Q: What is the starting design, and how does it sit on its target?

The target, an AraC-like DNA-binding protein from Roseiarcus fermentans: MFALADKPMHVVIAAMHAQPERKWTLEALARIAGMSRSSFAVRFKRTVGEPAMDYLTRWRMIVASDRLANRGMPIAVVAPLVGYESEGAFGAAFKRVMGYSPKQFERAAAG

The starting nanobody: DVQLQASGGGSVQAGGSLRLSCVASQNISRFLLAGWYRQVPGSQRERVALIGGRLALLAGSVEGRFTISRDNAKNSIYLQMNNLKPEDSAVYYCRAVGRRSYWGQGTQVTVSS

Predicted complex (target, then binder):
Amino acid sequence: MFALADKPMHVVIAAMHAQPERKWTLEALARIAGMSRSSFAVRFKRTVGEPAMDYLTRWRMIVASDRLANRGMPIAVVAPLVGYESEGAFGAAFKRVMGYSPKQFERAAAG
Amino acid sequence: DVQLQASGGGSVQAGGSLRLSCVASQNISRFLLAGWYRQVPGSQRERVALIGGRLALLAGSVEGRFTISRDNAKNSIYLQMNNLKPEDSAVYYCRAVGRRSYWGQGTQVTVSS
Repeated sequence: MFALADKPMHVVIAAMHAQPERKWTLEALARIAGMSRSSFAVRFKRTVGEPAMDYLTRWRMIVASDRLANRGMPIAVVAPLVGYESEGAFGAAFKRVMGYSPKQFERAAAG
Repeated sequence: DVQLQASGGGSVQAGGSLRLSCVASQNISRFLLAGWYRQVPGSQRERVALIGGRLALLAGSVEGRFTISRDNAKNSIYLQMNNLKPEDSAVYYCRAVGRRSYWGQGTQVTVSS
């Protein structure tokens, strides 16, 4: 009897972690998991505890925080590196997830 | 102001484990980001691990060996260090980012062959 593991979800998470800048969709993630879009969405939420696209957003914000606080990268450079085409969209997502704007976070980290 | 107290450093043989603790003087739930850094003499501090919410980002050199966690009820941030190597020897500092960056005092980790 083989032990059951959620290997498809692990593969998907590793892909998102390796390429936060990629324009991921539920369809693309489901394809990596070898599942239909609807089956993937249900299984990811059950296994990981939140929707896949919300998980990706949170990961992008942690990576962005590292780039802003520890690598001295400007906001305009960091936004595309974590998958945002505009600073405005990045700033809104960062503030929603982190509670501070990217500029506020930079000042806090520098202090 | 927030004060951070780091502890748990020490000497250990290669392959050993240590657990670093960092206790904050104020409610740690106010921190957006917390982490551990290390420094050897003559070098800049390097990021070892960051934690934000439940997600952690680890330096490649410690991935699979170190785990960062936080306990908001105890106002604490932890670094569990397993399978320690001599190249992990450094002074380790905790950091929390809130209204500004707050740093703990260092705790020495020494890993002998």

A: It lies against a mostly helical surface. Numbering is sequential along each chain, not by an antibody scheme. In CDR1, L32 and L33 cover the target's S65, M98, Y100 and F105. In CDR2, L50, L55 and L57 rest on the target's Y55, R58, W59 and D66, while CDR3 reaches the target's Y100, F105, A108 and A109. The binder's Y37 and R95 hydrogen-bond to the target's N70, and its R47 forms a salt bridge with the target's D66.

All structures and outcomes here are model predictions, untested by experiment. Each mutant is compared with the reference, the best design so far.

Q: What does L33I+R100W do?

A: It is predicted to weaken binding. In CDR1, I33 keeps leucine's contacts with the target's S65 and F105 and adds M98. In CDR3, W100 only grazes the target's A108, much as arginine did. The binder's S101 loses its hydrogen bond to the target's A109 backbone. Neither change can be blamed separately, and the starting design remains the reference.

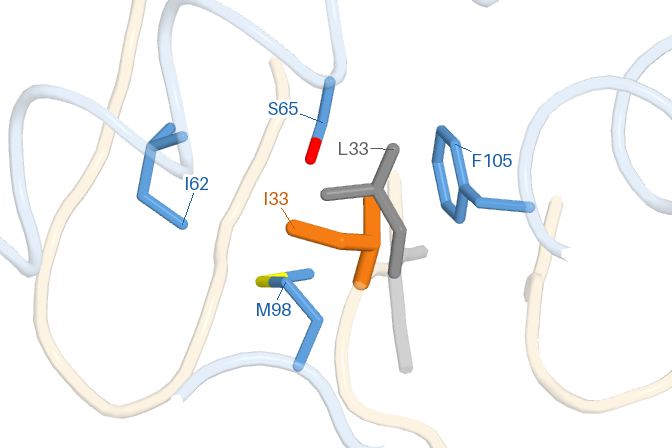
L33I beside the target's I62, S65, M98 and F105, with the old side chain gray, the new one orange and target residues blue. Here and below, any dashes link polar atoms that lie close in one sampled model; the text counts only contacts that most of the models share.

Q: And R100D alone?

A: It is predicted to be severely damaging, and the model finds no reliable placement for the binder. R100 only brushes the target's A108 and G111, so its contacts do not explain this. Reversing the charge may disturb CDR3 or the wider electrostatics.

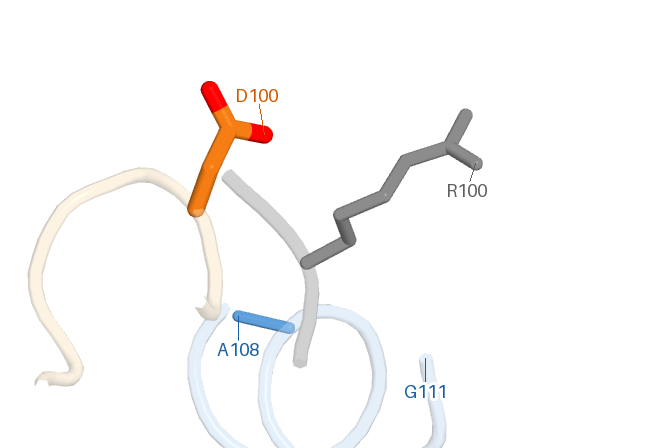
R100D near the target's A108 and G111.

Q: How does V97I fare?

A: It is predicted to improve binding and becomes the reference. The binder's valine sits against the target's F105 and A108, and isoleucine reaches A109 too. The extra carbon probably fills this nonpolar patch better, although the binder's S101 gives up its hydrogen bond to that alanine's backbone.

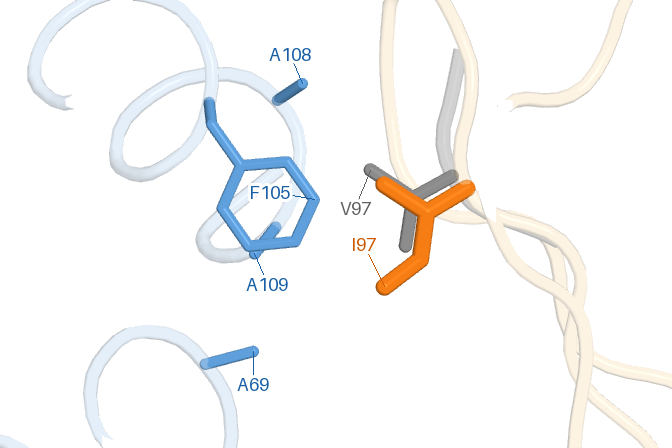
V97I with the target's A69, F105, A108 and A109.

Q: What about L32D+R54D?

A: This mutant ranks higher, and both changes carry forward. D32 gives up leucine's contacts with the target's M98 and F105 but stays against Y100 and hydrogen-bonds to it. In CDR2, D54 forms a salt bridge with the target's R58, where arginine had put like charges close together. That pairing plausibly helps, though it is not tested alone. The binder's R95 loses its bond to the target's N70, and I97 its contact with A108.

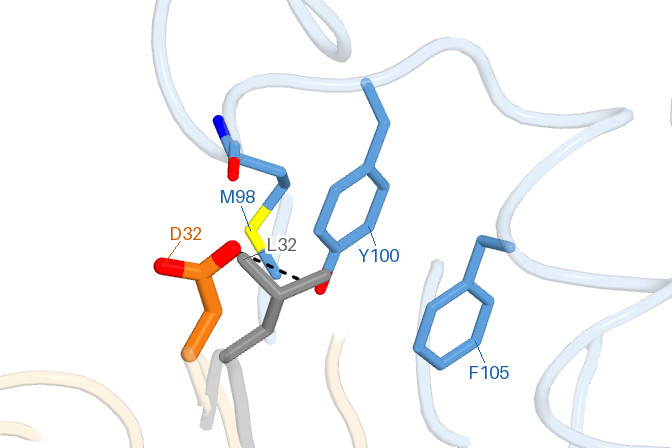
L32D beside the target's M98, Y100 and F105.

Q: What happens with I97V+R99W?

A: It is predicted to bind far worse. The binder's V97 still touches the target's F105, but this reverses an earlier gain. R99 in CDR3 hydrogen-bonds to the target's G99 backbone, whereas tryptophan merely skims Q104 and A108. The binder's L33 also loses the target's M98. Either change could contribute, and neither is kept.

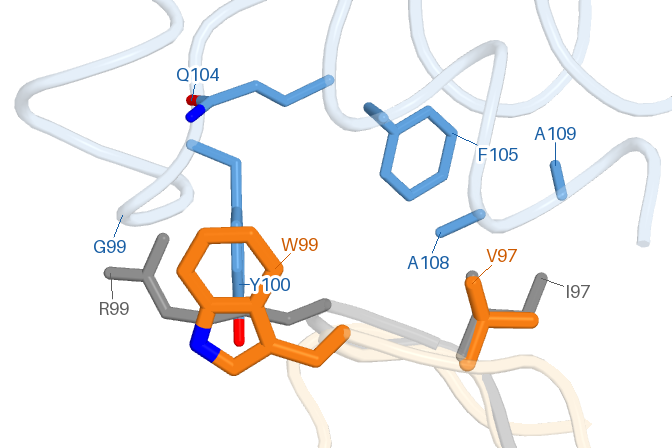
I97V+R99W with the target's G99, Y100, Q104, F105, A108 and A109.

Q: And D32P+G52L?

A: The pair is predicted to strengthen binding and makes the new reference. P32 trades aspartate's hydrogen bond for nonpolar contact with the target's M98, while staying against Y100. In CDR2, glycine hardly reaches the target, but L52 rests on its I62 and M98 and makes a backbone hydrogen bond to R58. The binder's L33, L50 and L57 now meet I62 as well. A fuller hydrophobic core is a likely explanation, with the credit belonging to the pair.

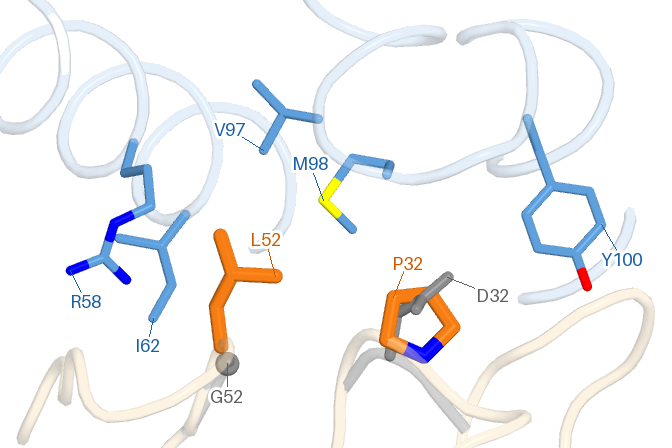
D32P+G52L with the target's R58, I62, V97, M98 and Y100.

Q: What does L50S+L57V do?

A: It is predicted to impair binding sharply. Both leucines lie against the target's I62 and D66. Serine barely reaches I62, and valine keeps W59 and I62 but loses D66. The binder's R95 also loses its bond to the target's N70. Shortening both side chains probably leaves the core underfilled.

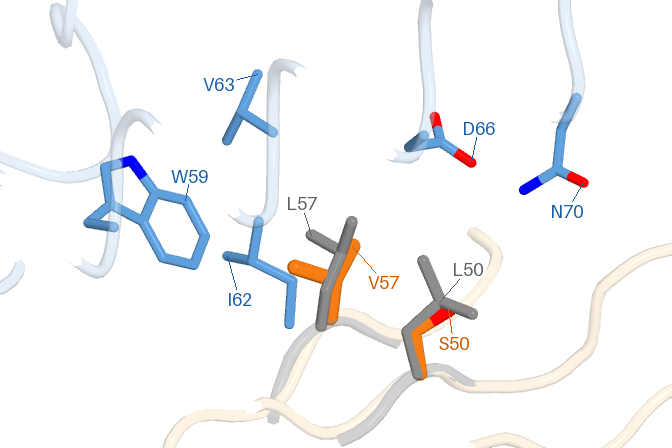
L50S+L57V with the target's W59, I62, V63, D66 and N70.

Q: How about I97L?

A: It is predicted to be tolerated, without displacing the reference. Leucine keeps the contact with the target's F105 and adds a backbone hydrogen bond to Y100. Meanwhile the binder's R95 and S101 lose their bonds to the target's N70 and A108, respectively. Either isomer seems large enough here.

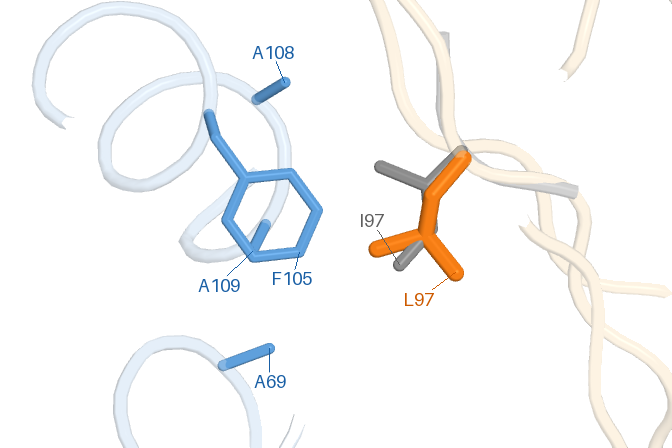
I97L with the target's A69, F105, A108 and A109.

Q: And R99K?

A: It ranks about level, so arginine stays. In this reference, R99 leans on the target's Y100 and makes a backbone hydrogen bond to it. Lysine keeps the charge but only grazes Y100 and A108, suggesting that those arginine contacts are dispensable.

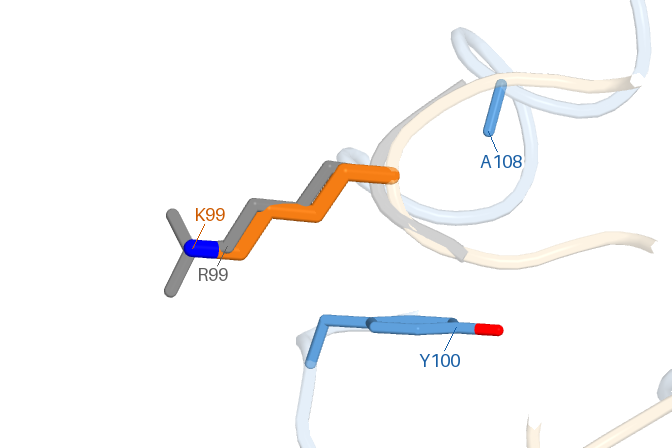
R99K near the target's Y100 and A108.

Q: What comes of L33G+L57G?

A: It ranks far lower, with no dependable binding pose. L33 covers the target's I62, M98 and F105, and L57 covers W59, I62 and D66. Glycine removes both side chains, presumably stripping away hydrophobic packing and perhaps loosening the loops.

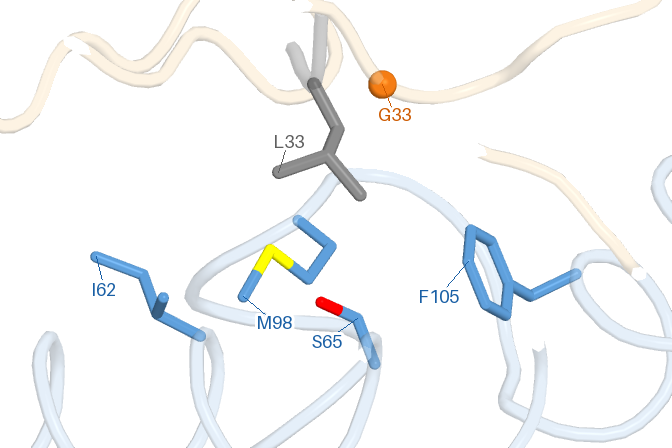
L33G with the target's I62, S65, M98 and F105.

Q: What about L55E+S101Y?

A: It is predicted to weaken binding greatly, and its placement is uncertain. L55 lies against the target's Y55, R58, W59 and I62, a largely nonpolar setting that may suit glutamate poorly. The binder's S101 pairs backbone to backbone with the target's A108, where tyrosine might crowd the fit. The two effects cannot be separated.

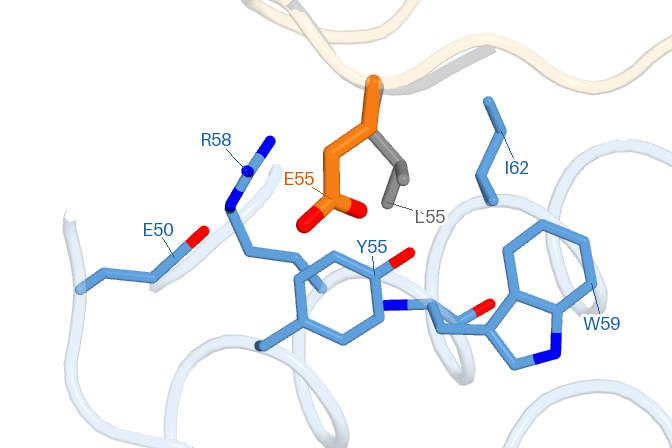
L55E, overlaid on the earlier design's pose, with the target's E50, Y55, R58, W59 and I62.

Q: And L33K?

A: It is predicted to be highly damaging, leaving no convincing pose. This single change puts a charge where leucine nestles among the target's I62, M98 and F105. The cost of burying that charge is the likely reason.

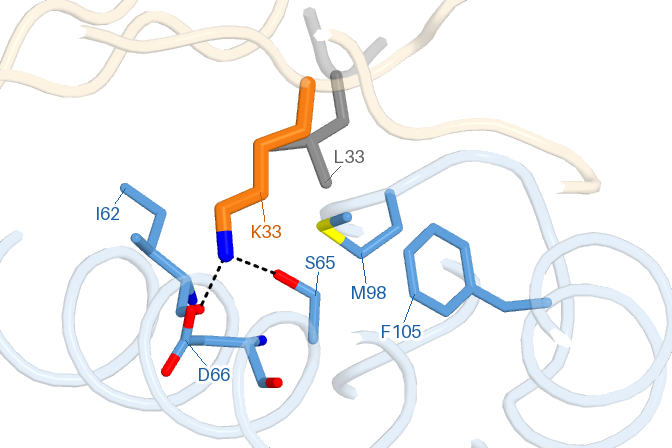
L33K with the target's I62, S65, D66, M98 and F105.

Q: How does L55Y fare?

A: It is predicted to bind worse. The new tyrosine hydrogen-bonds to the target's E50 and still touches the target's Y55 and R58, but loses W59 and I62. The binder's L33 also loses the target's M98, and L52 its backbone bond to R58. The ring seems to fit poorly enough to outweigh the new bond.

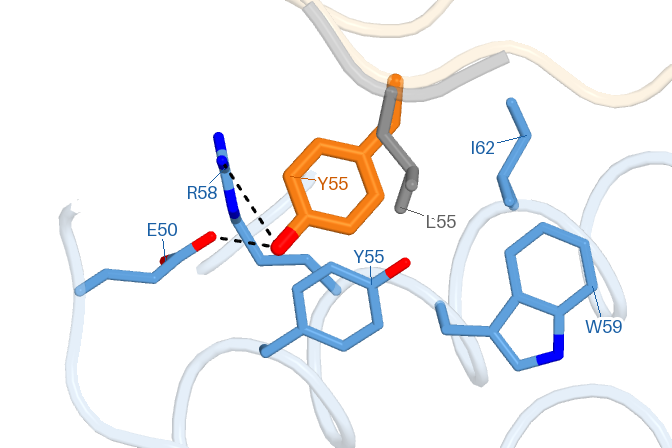
L55Y with the target's E50, Y55, R58, W59 and I62.

Q: What does P32V do?

A: It is predicted to leave binding about the same, and proline stays. Valine touches the same target residues, M98 and Y100, so proline's rigid ring appears unnecessary.

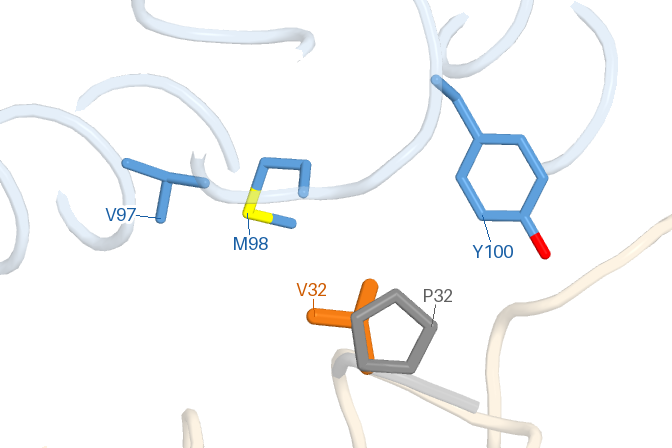
P32V with the target's V97, M98 and Y100.

Q: And A56S+R100K?

A: The pair is predicted to be neutral and is not adopted. Like alanine, S56 in CDR2 only brushes the target's W59 and I62. K100 skims the target's A108 as arginine does, and retains the positive charge. Both are mild changes at the rim of the interface.

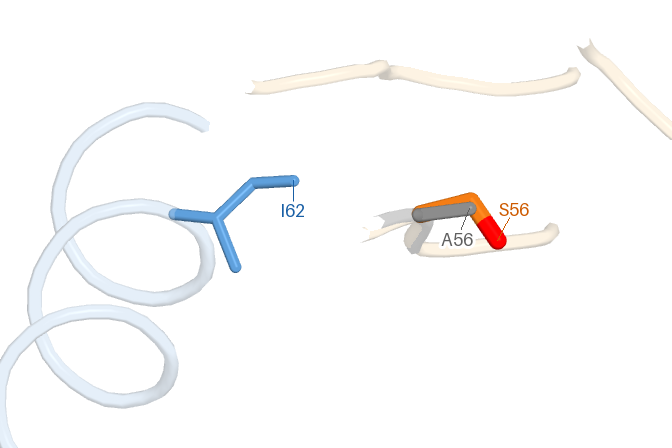
A56S near the target's I62.

Q: What about L55V?

A: It ranks about even with the reference, which stays. Valine loses the target's I62 but keeps Y55, R58 and, unlike tyrosine, W59. The binder's L52 gains packing against the target's R58 and M61, perhaps compensating. The backbone bond from L52 and salt bridge from D54 to the target's R58 both go, as does the bond from R95 to its N70, so none looks indispensable.

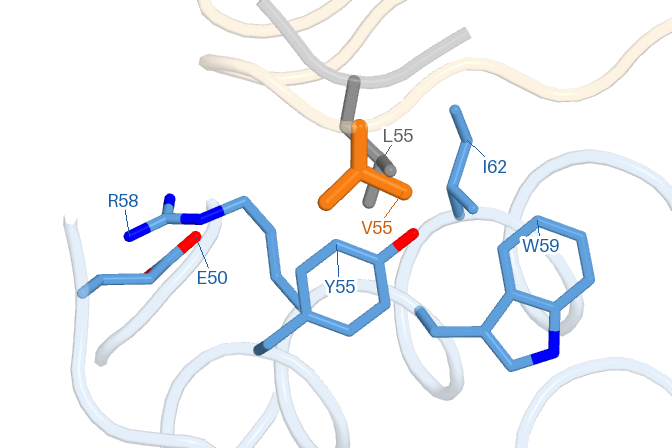
L55V with the target's E50, Y55, R58, W59 and I62.

Q: How does P32V+A34L do?

A: It is predicted to be tolerated, with no gain to carry forward. V32 keeps the target's M98 and here touches F105 instead of Y100. Neither alanine nor leucine at the binder's position 34 makes lasting contact with the target.

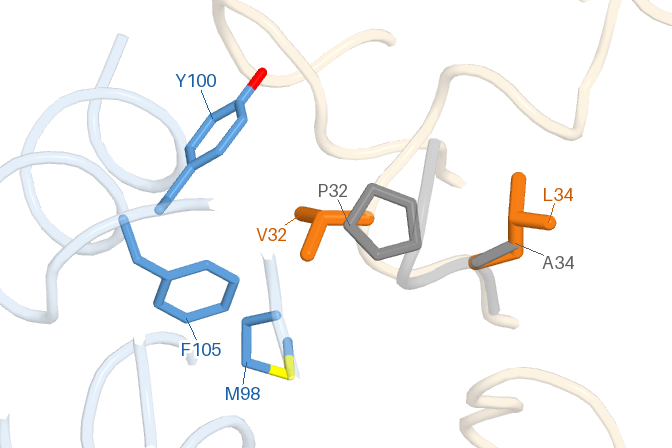
P32V+A34L with the target's M98, Y100 and F105.

Q: And L57F+S101W?

A: It is predicted to impair binding severely, and the model cannot settle on a pose. Large rings replace both the leucine against the target's W59, I62 and D66 and the serine beside its A108. Crowding at either site could be responsible.

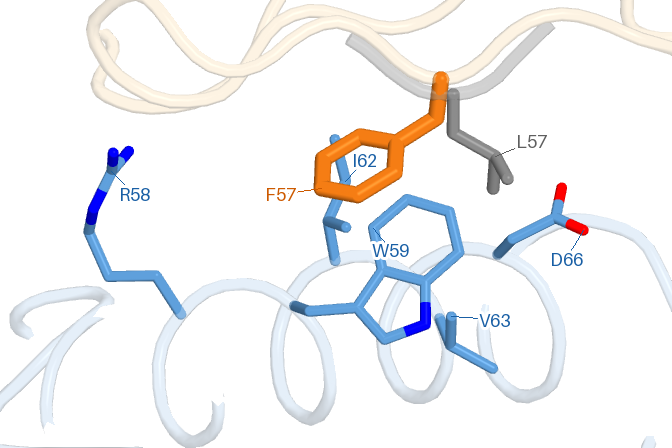
L57F, overlaid on the earlier design's pose, with the target's R58, W59, I62, V63 and D66.

Q: Which design comes out best?

A: The one carrying L32P+G52L+R54D+V97I. It ranks far higher than the start, and its interface is predicted with confidence.

Its sequence: DVQLQASGGGSVQAGGSLRLSCVASQNISRFPLAGWYRQVPGSQRERVALILGDLALLAGSVEGRFTISRDNAKNSIYLQMNNLKPEDSAVYYCRAIGRRSYWGQGTQVTVSS

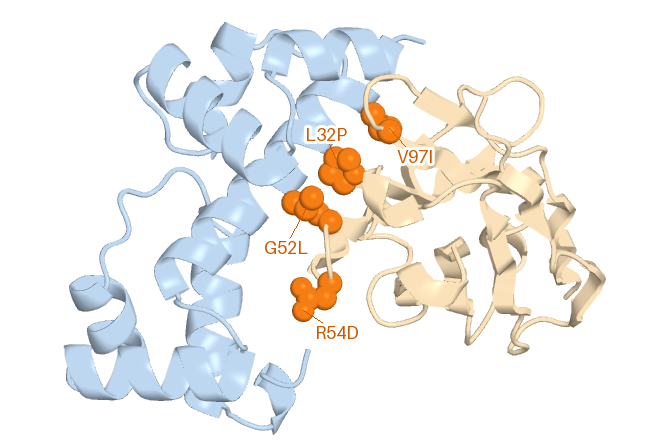
The whole final complex, with the target pale blue, the binder pale orange and side chains that differ from the start as orange spheres.

Q: What does this target want from a binder?

A: The predictions favor aliphatic side chains over the target's W59, I62, M98 and F105. That means leucine at binder positions 33, 50, 52 and 57, leucine or valine at 55, isoleucine or leucine at 97, and proline or valine at 32.

Around this core, the best design places the binder's D54 opposite the target's R58, R47 opposite D66, and Y37 and R95 at N70, though Y37 and R47 are never varied. Arginine or lysine suits binder positions 99 and 100, and the binder's small S101 pairs with the target's A108 backbone.

The predictions argue against lysine at binder position 33, aspartate at 100 and tyrosine at 55. From paired changes only, they also discourage shrinking two core leucines together, glutamate at 55, and large aromatic rings at 57 or 99 to 101.